Engineer: The target is prophage PssSM-02, from Pseudomonas: MSFIVINTSNNFDPIHQMEFATVDEADAHAREIVTTQPQAVVRTAQLINTYTAKVTVTSKPVQIVPDSPAS

The starting antibody Fv, numbered sequentially along its heavy (HC) and light (LC) chains, is: VH: QVQLVQSGAEVKKPGASVKVSCKASGYTFTNSAINWVRQAPGQGLEWMGEINTSSDFLYYDEKFQGRVTMTRDTSISTAYMELSRLRSDDTAVYYCARAIEEDGHAMDYWGQGTTVTVSS VL: DIQMTQSPSFLSASVGDRVTITCRASQSVYKFLAWYQQKPEKAPKRLIYKASNLDSGVPSRFSGSGSGTEFTLTISSLQPEDFATYYCQQYLKYPPTFGQGTKLEIK

Here is the predicted structure of the unmutated complex.
């Protein structure tokens, strides 16, 4: 999946959660949105990269320490 | 806790208007859209429209165009729905419901409902 | 508008039963389908969004599946508090539309 549709007029549009394999599919959805919402500004885009990260979290048991000197 | 609290029950005559309020708390109001859904006695759910709380986006179901007005006041985290030229088949419970960006328009929290009775 | 049709409209079942409710869309809604539970004189409560994502606090006996035009809500072991009316709703396209509801009663 490499194409997306952006409805800049409605950030809650569920179309933002979709990815399309072809530009033709994305274009068809974009045209439909503008047809039903004539004042909407809609864009199509091609995705270039997906970025992920691995985060390593380390932990050590908390040691029971003697009572500290009076502070 | 997310909470939507609606104004109280209304009794109206045919031809009148009604304005229902929906006050949100427990979240940032401008991160949501407010939907309005009604339910006539013994009937199913009927979507009326949606108002975005952070932009000018607004959509009314065709059945209500010309009679419904949805507004909001972000300074008090409140949405409003006004229905004019009431008739007896507008008797229903009216709900407001929140939609958030992650879930799209799937309404996650609902108000308690406002009963509107239209009778002669 | 996308028409949503639930079946059955009425269902009688016993505590402990496995129950399946179906919802059909007149055109593809991909995964943008929610399920709601409504008890008498109460607001609807969302159970599931995106066809299969269980909301926080919803018991694991509830599950949703499907995509495109066919969706199911399943209750694996019916409990007394599950007797209610259930609605599906598509939310891909404006206007969002609800199914007609399925009333689930005690046998």
């Amino acid at each position: 999946m490499s194409f997306i549709v952006i409805n800049t007029s409605n950030n809650f549009d569920p179309i933002h959660q979709m990815e399309f394999a072809t530009v033709d599919e994305a274009d068809a959805h974009a045209r439909e949105i503008v047809t039903t919402q004539p004042q909407a500004v809609v864009r199509t885009a091609q995705l270039i990269n997906t970025y992920t990260a691995k985060v390593t979290v380390t932990s050590k048991p908390v040691q029971i320490v003697p009572d500290s000197p009076a502070s | 806790q997310v909470q939507l609290v609606q104004s109280g029950a209304e009794v109206k005559k045919p031809g009148a208007s009604v304005k229902v309020s929906c006050k949100a708390s427990g979240y940032t109001f401008t991160n949501s859209a407010i939907n309005w859904v009604r339910q006539a006695p013994g009937q199913g759910l009927e979507w009326m429209g949606e108002i975005n709380t952070s932009s000018d986006f607004l959509y009314y179901d065709e059945k209500f165009q010309g009679r419904v007005t949805m507004t909001r006041d972000t300074s008090i985290s409140t949405a409003y729905m006004e229905l004019s030229r009431l008739r007896s088949d507008d008797t229903a419970v009216y709900y407001c419901a929140r939609a958030i960006e992650e879930d799209g328009h799937a309404m996650d929290y609902w108000g308690q409902g406002t009963t509107v009775t239209v009778s002669s | 508008d996308i028409q949503m049709t639930q079946s059955p409209s009425f269902l009688s079942a016993s505590v402990g039963d496995r129950v399946t409710i179906t919802c059909r869309a007149s055109q593809s809604v991909y995964k943008f389908l929610a399920w709601y539970q409504q008890k008498p004189e109460k607001a609807p409560k969302r159970l599931i969004y995106k066809a299969s994502n269980l909301d926080s606090g919803v018991p694991s006996r509830f599950s949703g599946s499907g995509s495109g035009t066919e969706f199911t809500l399943t209750i694996s072991s019916l409990q007394p508090e599950d007797f209610a009316t259930y609605y599906c709703q598509q939310y891909l396209k404006y206007p969002p539309t609800f199914g007609q509801g399925t009333k689930l009663e005690i046998k």

Analyst: Every structure and outcome here is computed, and none is measured.

Engineer: HC A33 in CDR-H1 rests against target F12. Is HC A33→F predicted to gain binding?

Analyst: No, it is predicted to lose binding. The candidate has no reliable pose, so crowding of target F12 is only a guess.

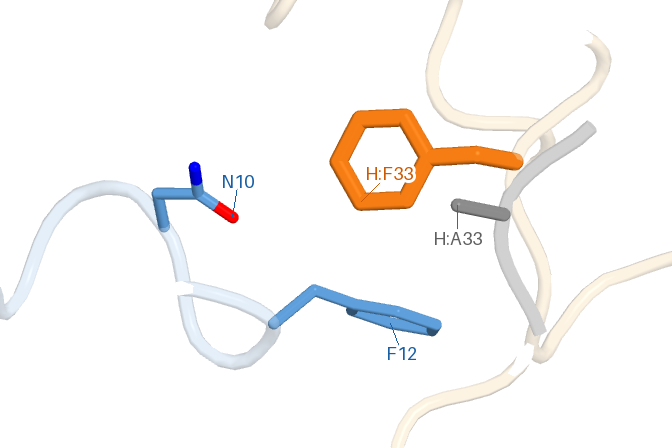
HC A33→F near target N10 and F12, with the old side chain gray, the new one orange and target residues blue. In every panel, a dashed line is a polar contact in that particular model; only those that persist from model to model count as bonds in the text.

Engineer: HC N52 in CDR-H2 hydrogen-bonds to target N11 and contacts F12. What is expected of HC N52→L?

Analyst: Likely improved binding, making it the current lead. Leucine lies against target N10 and F12, while HC E101 takes over the bond to target N11. A nonpolar neighbor probably suits the phenyl ring.

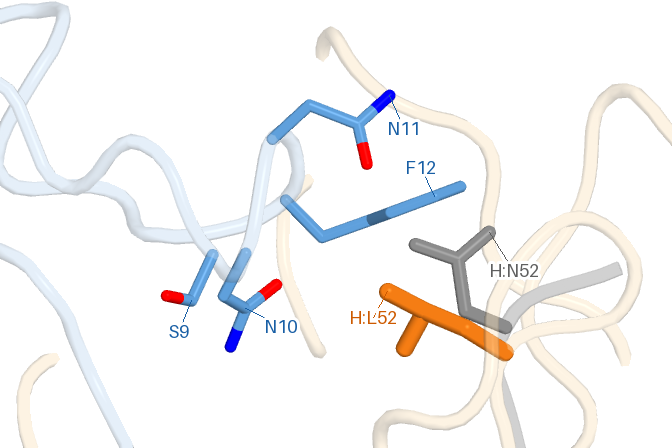
HC N52→L with target S9, N10, N11 and F12.

Engineer: Back at the alanine against target F12, would HC A33→T tighten or loosen the grip?

Analyst: Loosen it, by prediction. Threonine still meets target F12, and two hydrogen bonds appear elsewhere, but HC E101 loses target N11 and HC H105 loses target P14. The branched side chain may displace its neighbors.

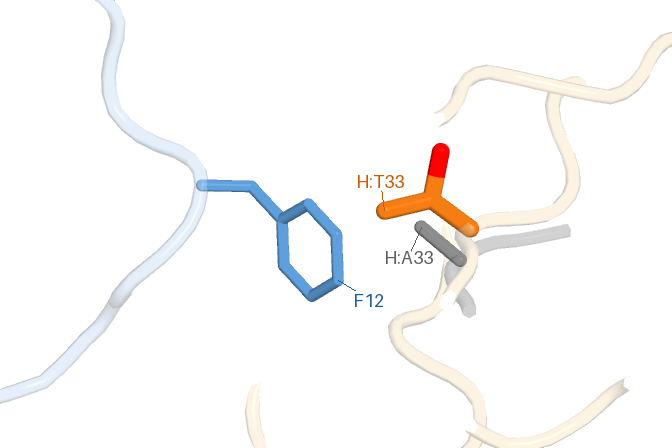
HC A33→T beside target F12.

Engineer: HC Y59 in CDR-H2 grazes target T36, and HC E101 in CDR-H3 bonds to target N11 and contacts F12. Is HC Y59→D + HC E101→L a downgrade?

Analyst: Yes, a large predicted downgrade, with no dependable pose. Leucine cannot make glutamate's hydrogen bond, which may matter, but neither mutation can be blamed alone.

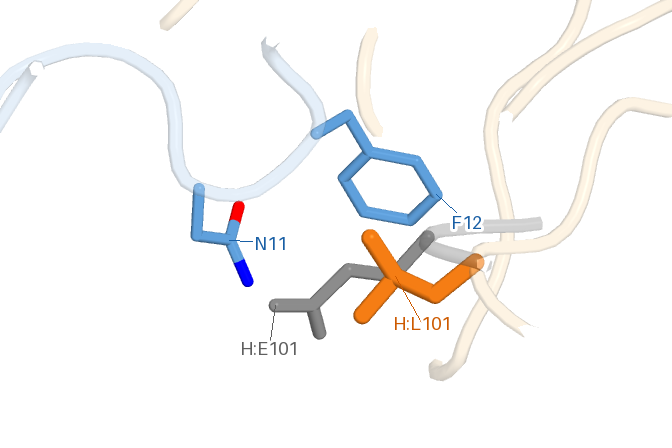
HC E101→L with target N11 and F12.

Engineer: In CDR-L3, LC L92 brushes target P14 and M18, while LC P96 makes no lasting contact. Is the effect of LC L92→F + LC P96→L on affinity positive, negative or null?

Analyst: Positive, as modelled, and both join the current lead. LC F92 settles against target I15 and M18, while LC L96 still lacks a steady partner. HC Y59 gains packing with target T36, and HC E102 loses its backbone bond to target Q17. The ring plausibly covers more hydrophobic surface, though this pair cannot apportion credit.

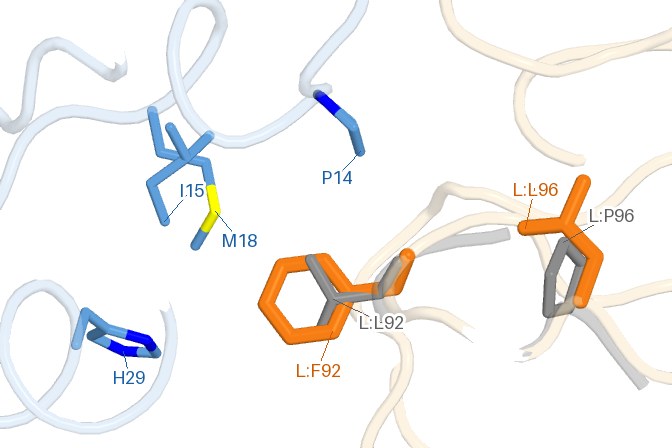
LC L92→F + LC P96→L with target P14, I15, M18 and H29.

Engineer: LC Y30 in CDR-L1 contacts target M18 and hydrogen-bonds to H29, and LC K93 in CDR-L3 salt-bridges target E32. Would LC Y30→S + LC K93→Y bind less well?

Analyst: Yes, less well in the prediction. Serine keeps only target M18, while the new tyrosine bonds to target H29 and leans on E32. Losing the charge pair, the packing against H29, or both may be the cost.

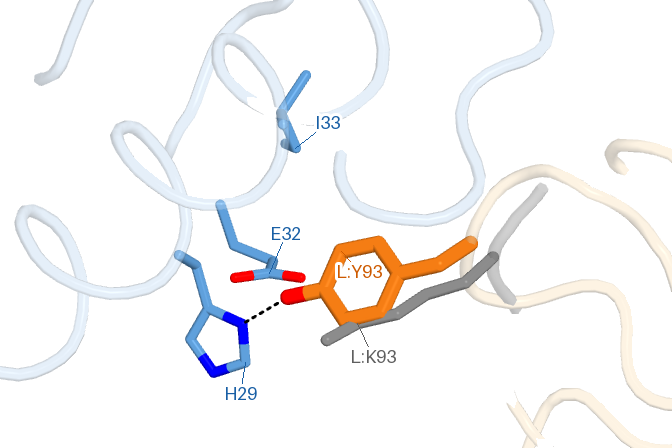
LC K93→Y with target H29, E32 and I33.

Engineer: LC Y94 in CDR-L3 hydrogen-bonds to target N10 and lies against Q37. Does LC Y94→P gain binding?

Analyst: No, predicted binding falls. Proline contacts target T36 instead, and HC F57 picks up target Q39 and A40. That apparently cannot replace tyrosine's reach and hydrogen bond.

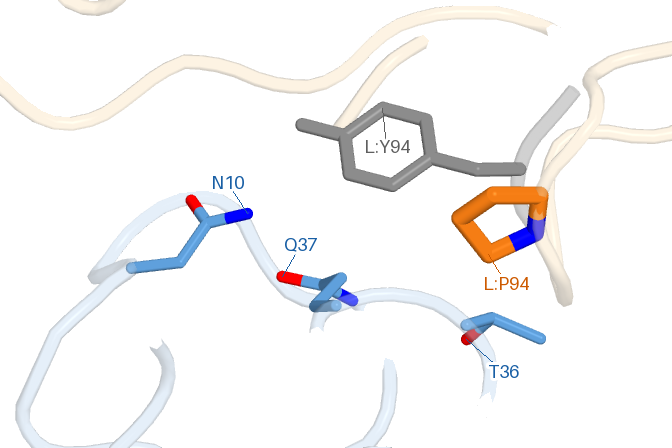
LC Y94→P with target N10, T36 and Q37.

Engineer: HC N31 in CDR-H1 only skims target F12. What is the expected outcome of HC N31→Y?

Analyst: Likely comparable to the current lead, which stays. Tyrosine hardly reaches target F12 either, suggesting a peripheral position.

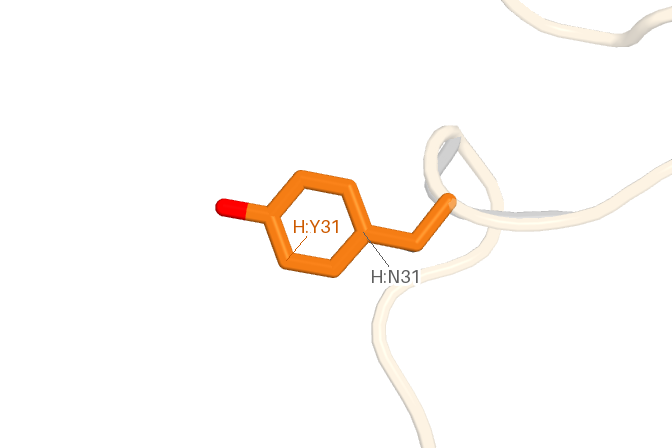
HC N31→Y, with no target residue close enough to draw.

Engineer: HC S32 in CDR-H1 grazes target F12, and LC F32 in CDR-L1 covers target P14, Q17 and M18. Would HC S32→G + LC F32→W tighten or loosen the grip?

Analyst: Loosen it, as computed. Both positions keep their contacts and HC E102 regains its bond to target Q17, so the contacts do not explain the loss.

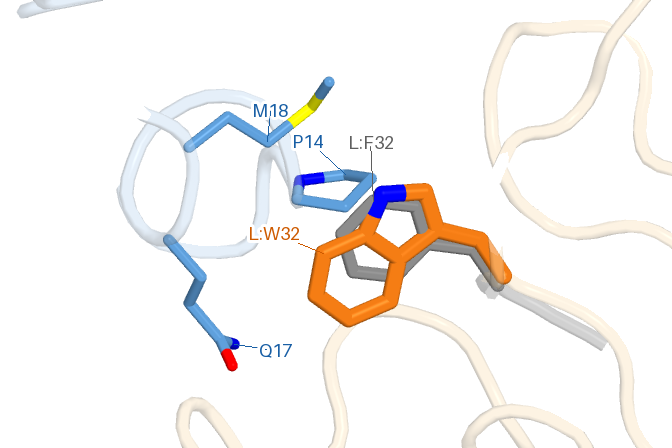
LC F32→W with target P14, Q17 and M18.

Engineer: LC Y91 in CDR-L3 just reaches target P14. Should LC Y91→W count as a downgrade?

Analyst: No, it is predicted to be a lateral move and is not kept. Tryptophan sits against target P14, but LC Y30 loses its bond to target H29, perhaps cancelling any benefit.

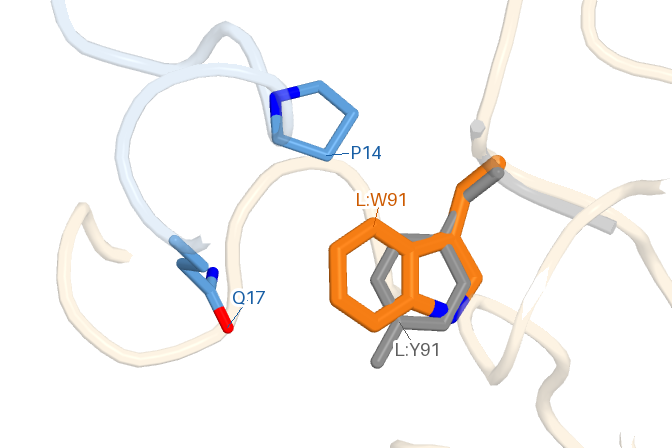
LC Y91→W with target P14 and Q17.

Engineer: LC F92 rests on target I15 and M18. Is the effect of LC F92→N positive, negative or null?

Analyst: Negative for predicted affinity. Asparagine gives up both contacts and merely brushes target P14, suggesting this patch prefers a large nonpolar partner.

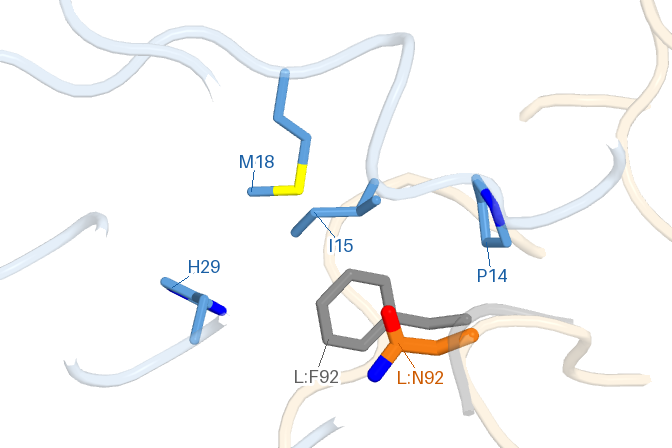
LC F92→N with target P14, I15, M18 and H29.

Engineer: HC A33 still contacts target F12. Would HC A33→L bind less well than the current lead?

Analyst: Yes, far less well, by prediction. Leucine also contacts target F12, so the contacts offer no explanation. The space may simply fit alanine best.

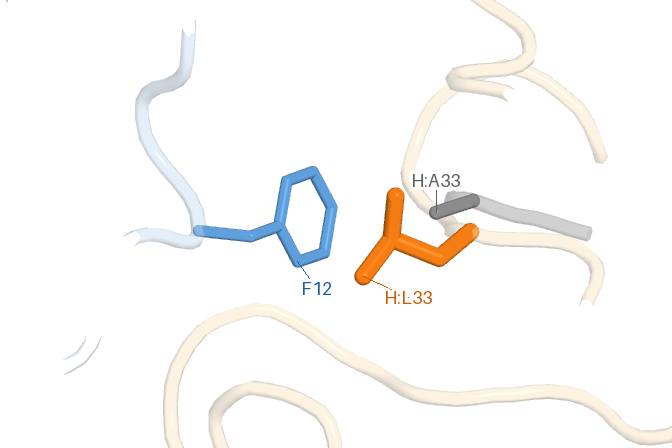
HC A33→L beside target F12.

Engineer: LC F32 covers target P14, Q17 and M18. Does LC F32→W alone gain binding?

Analyst: No, predicted binding is about the same, and phenylalanine stays. Tryptophan covers the same residues, and HC E102 again bonds to target Q17. This implicates HC S32→G in the earlier pair's loss, perhaps through added loop flexibility.

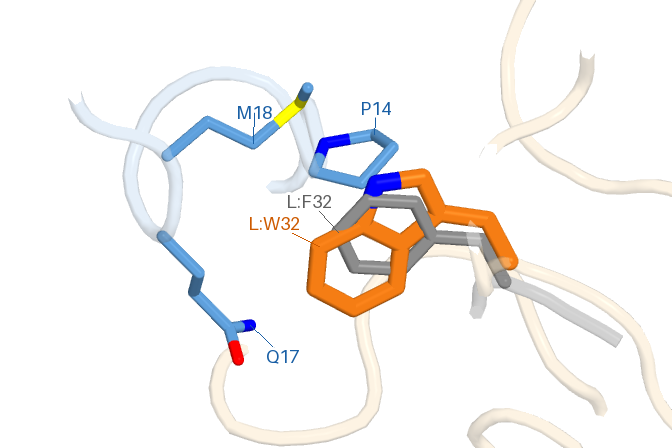
LC F32→W beside target P14, Q17 and M18.

Engineer: HC A33 meets target F12, and LC Y30 engages target M18 and H29. What is expected of HC A33→V + LC Y30→S?

Analyst: Likely severely impaired binding. Valine keeps target F12, but serine loses target H29 and scarcely reaches M18. HC E101's bond to target N11 and HC Y59's contact with target T36 also go. Crowding and lost aromatic packing could both contribute.

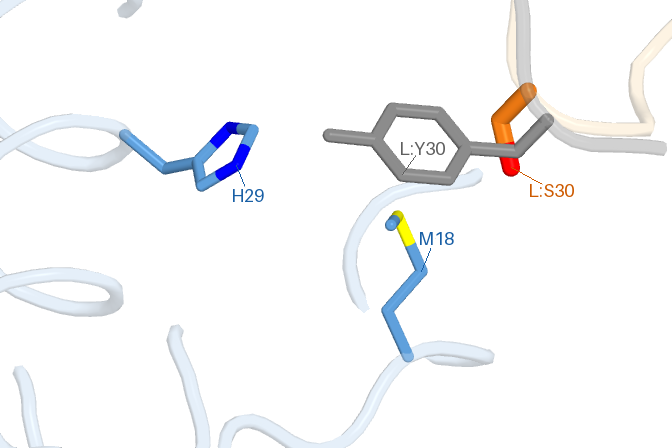
LC Y30→S with target M18 and H29.

Engineer: HC G104 in CDR-H3 lightly touches target F12 and Q17. Would HC G104→A tighten or loosen the grip?

Analyst: Tighten it, as modelled, and this becomes the current lead. Alanine rests on target P14, and HC E102 recovers its backbone bond to target Q17. The methyl probably fills a small gap and may steady the loop.

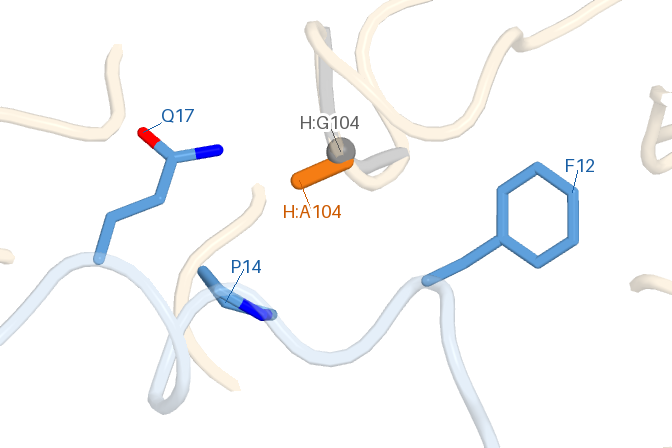
HC G104→A with target F12, P14 and Q17.

Engineer: HC A99 in CDR-H3 grazes target F12. Is HC A99→S a downgrade?

Analyst: No, essentially a lateral move in the prediction, so alanine stays. Serine's contact is equally faint, and its hydroxyl seems to find no target partner.

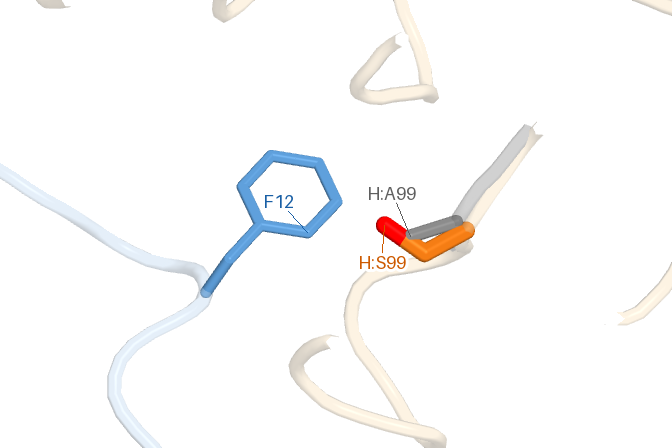
HC A99→S near target F12.

Engineer: LC Y94 still bonds to target N10 and contacts Q37. Is the effect of LC Y94→S positive, negative or null?

Analyst: Strongly negative for computed affinity. Serine loses target N10 and hardly reaches Q37, and HC Y59 loses target T36. A hydroxyl apparently needs the ring's length to be useful here.

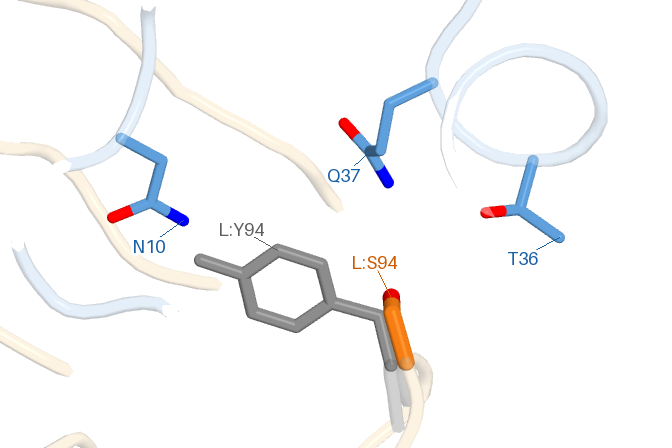
LC Y94→S with target N10, T36 and Q37.

Engineer: LC K50 in CDR-L2 hydrogen-bonds to target Q17, and LC F92 rests on target M18. Would LC K50→Y + LC F92→I bind less well?

Analyst: Yes, it is expected to. Tyrosine only skims target Q17, and isoleucine contacts target P14 instead of M18. Either lost interaction could be responsible.

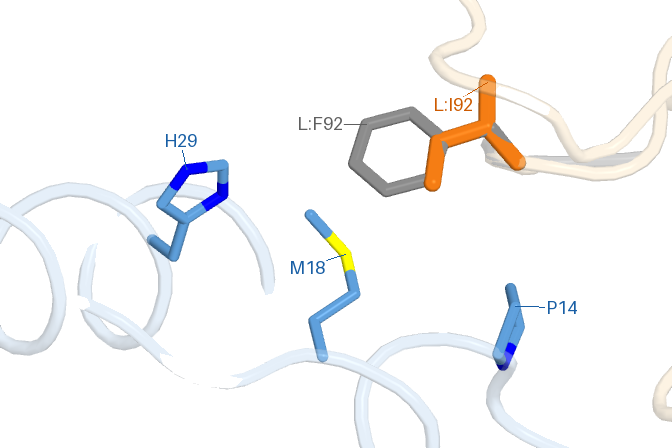
LC F92→I with target P14, M18 and H29.

Engineer: Which candidate is best overall?

Analyst: The one carrying HC N52→L + HC G104→A + LC L92→F + LC P96→L. It is predicted to bind far better than the start, with moderate confidence in its interface: VH: QVQLVQSGAEVKKPGASVKVSCKASGYTFTNSAINWVRQAPGQGLEWMGEILTSSDFLYYDEKFQGRVTMTRDTSISTAYMELSRLRSDDTAVYYCARAIEEDAHAMDYWGQGTTVTVSS VL: DIQMTQSPSFLSASVGDRVTITCRASQSVYKFLAWYQQKPEKAPKRLIYKASNLDSGVPSRFSGSGSGTEFTLTISSLQPEDFATYYCQQYFKYPLTFGQGTKLEIK

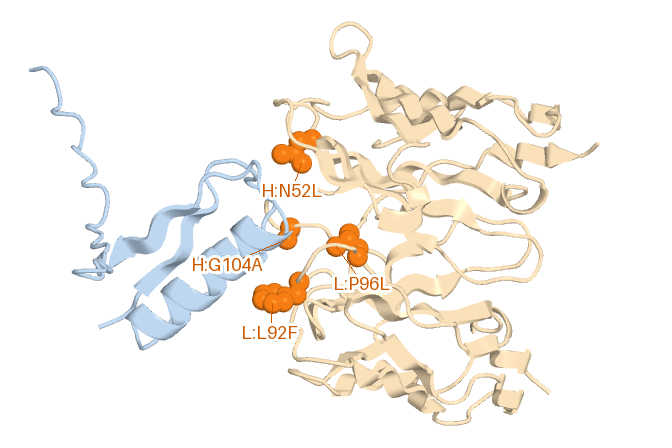
The final complex, with the target pale blue, the binder pale orange and the mutated side chains as orange spheres.

Engineer: What does this target want from a binder?

Analyst: The predictions favor nonpolar cover for target F12, P14 and M18, sized to each site: alanine at HC 33 and HC 104, leucine at HC 52, phenylalanine at LC 92, and phenylalanine or tryptophan at LC 32. HC F57 and HC H105 add packing, though neither is varied.

Around that patch they favor long polar side chains, most clearly LC Y94 reaching target N10. HC E101, LC Y30, LC K50 and LC K93 also look worth keeping for target N11, H29, Q17 and E32 respectively, though that evidence comes from paired mutations.

They argue against enlarging HC A33, shortening LC Y94, putting a small polar residue at LC 92 and, probably, placing glycine at HC 32.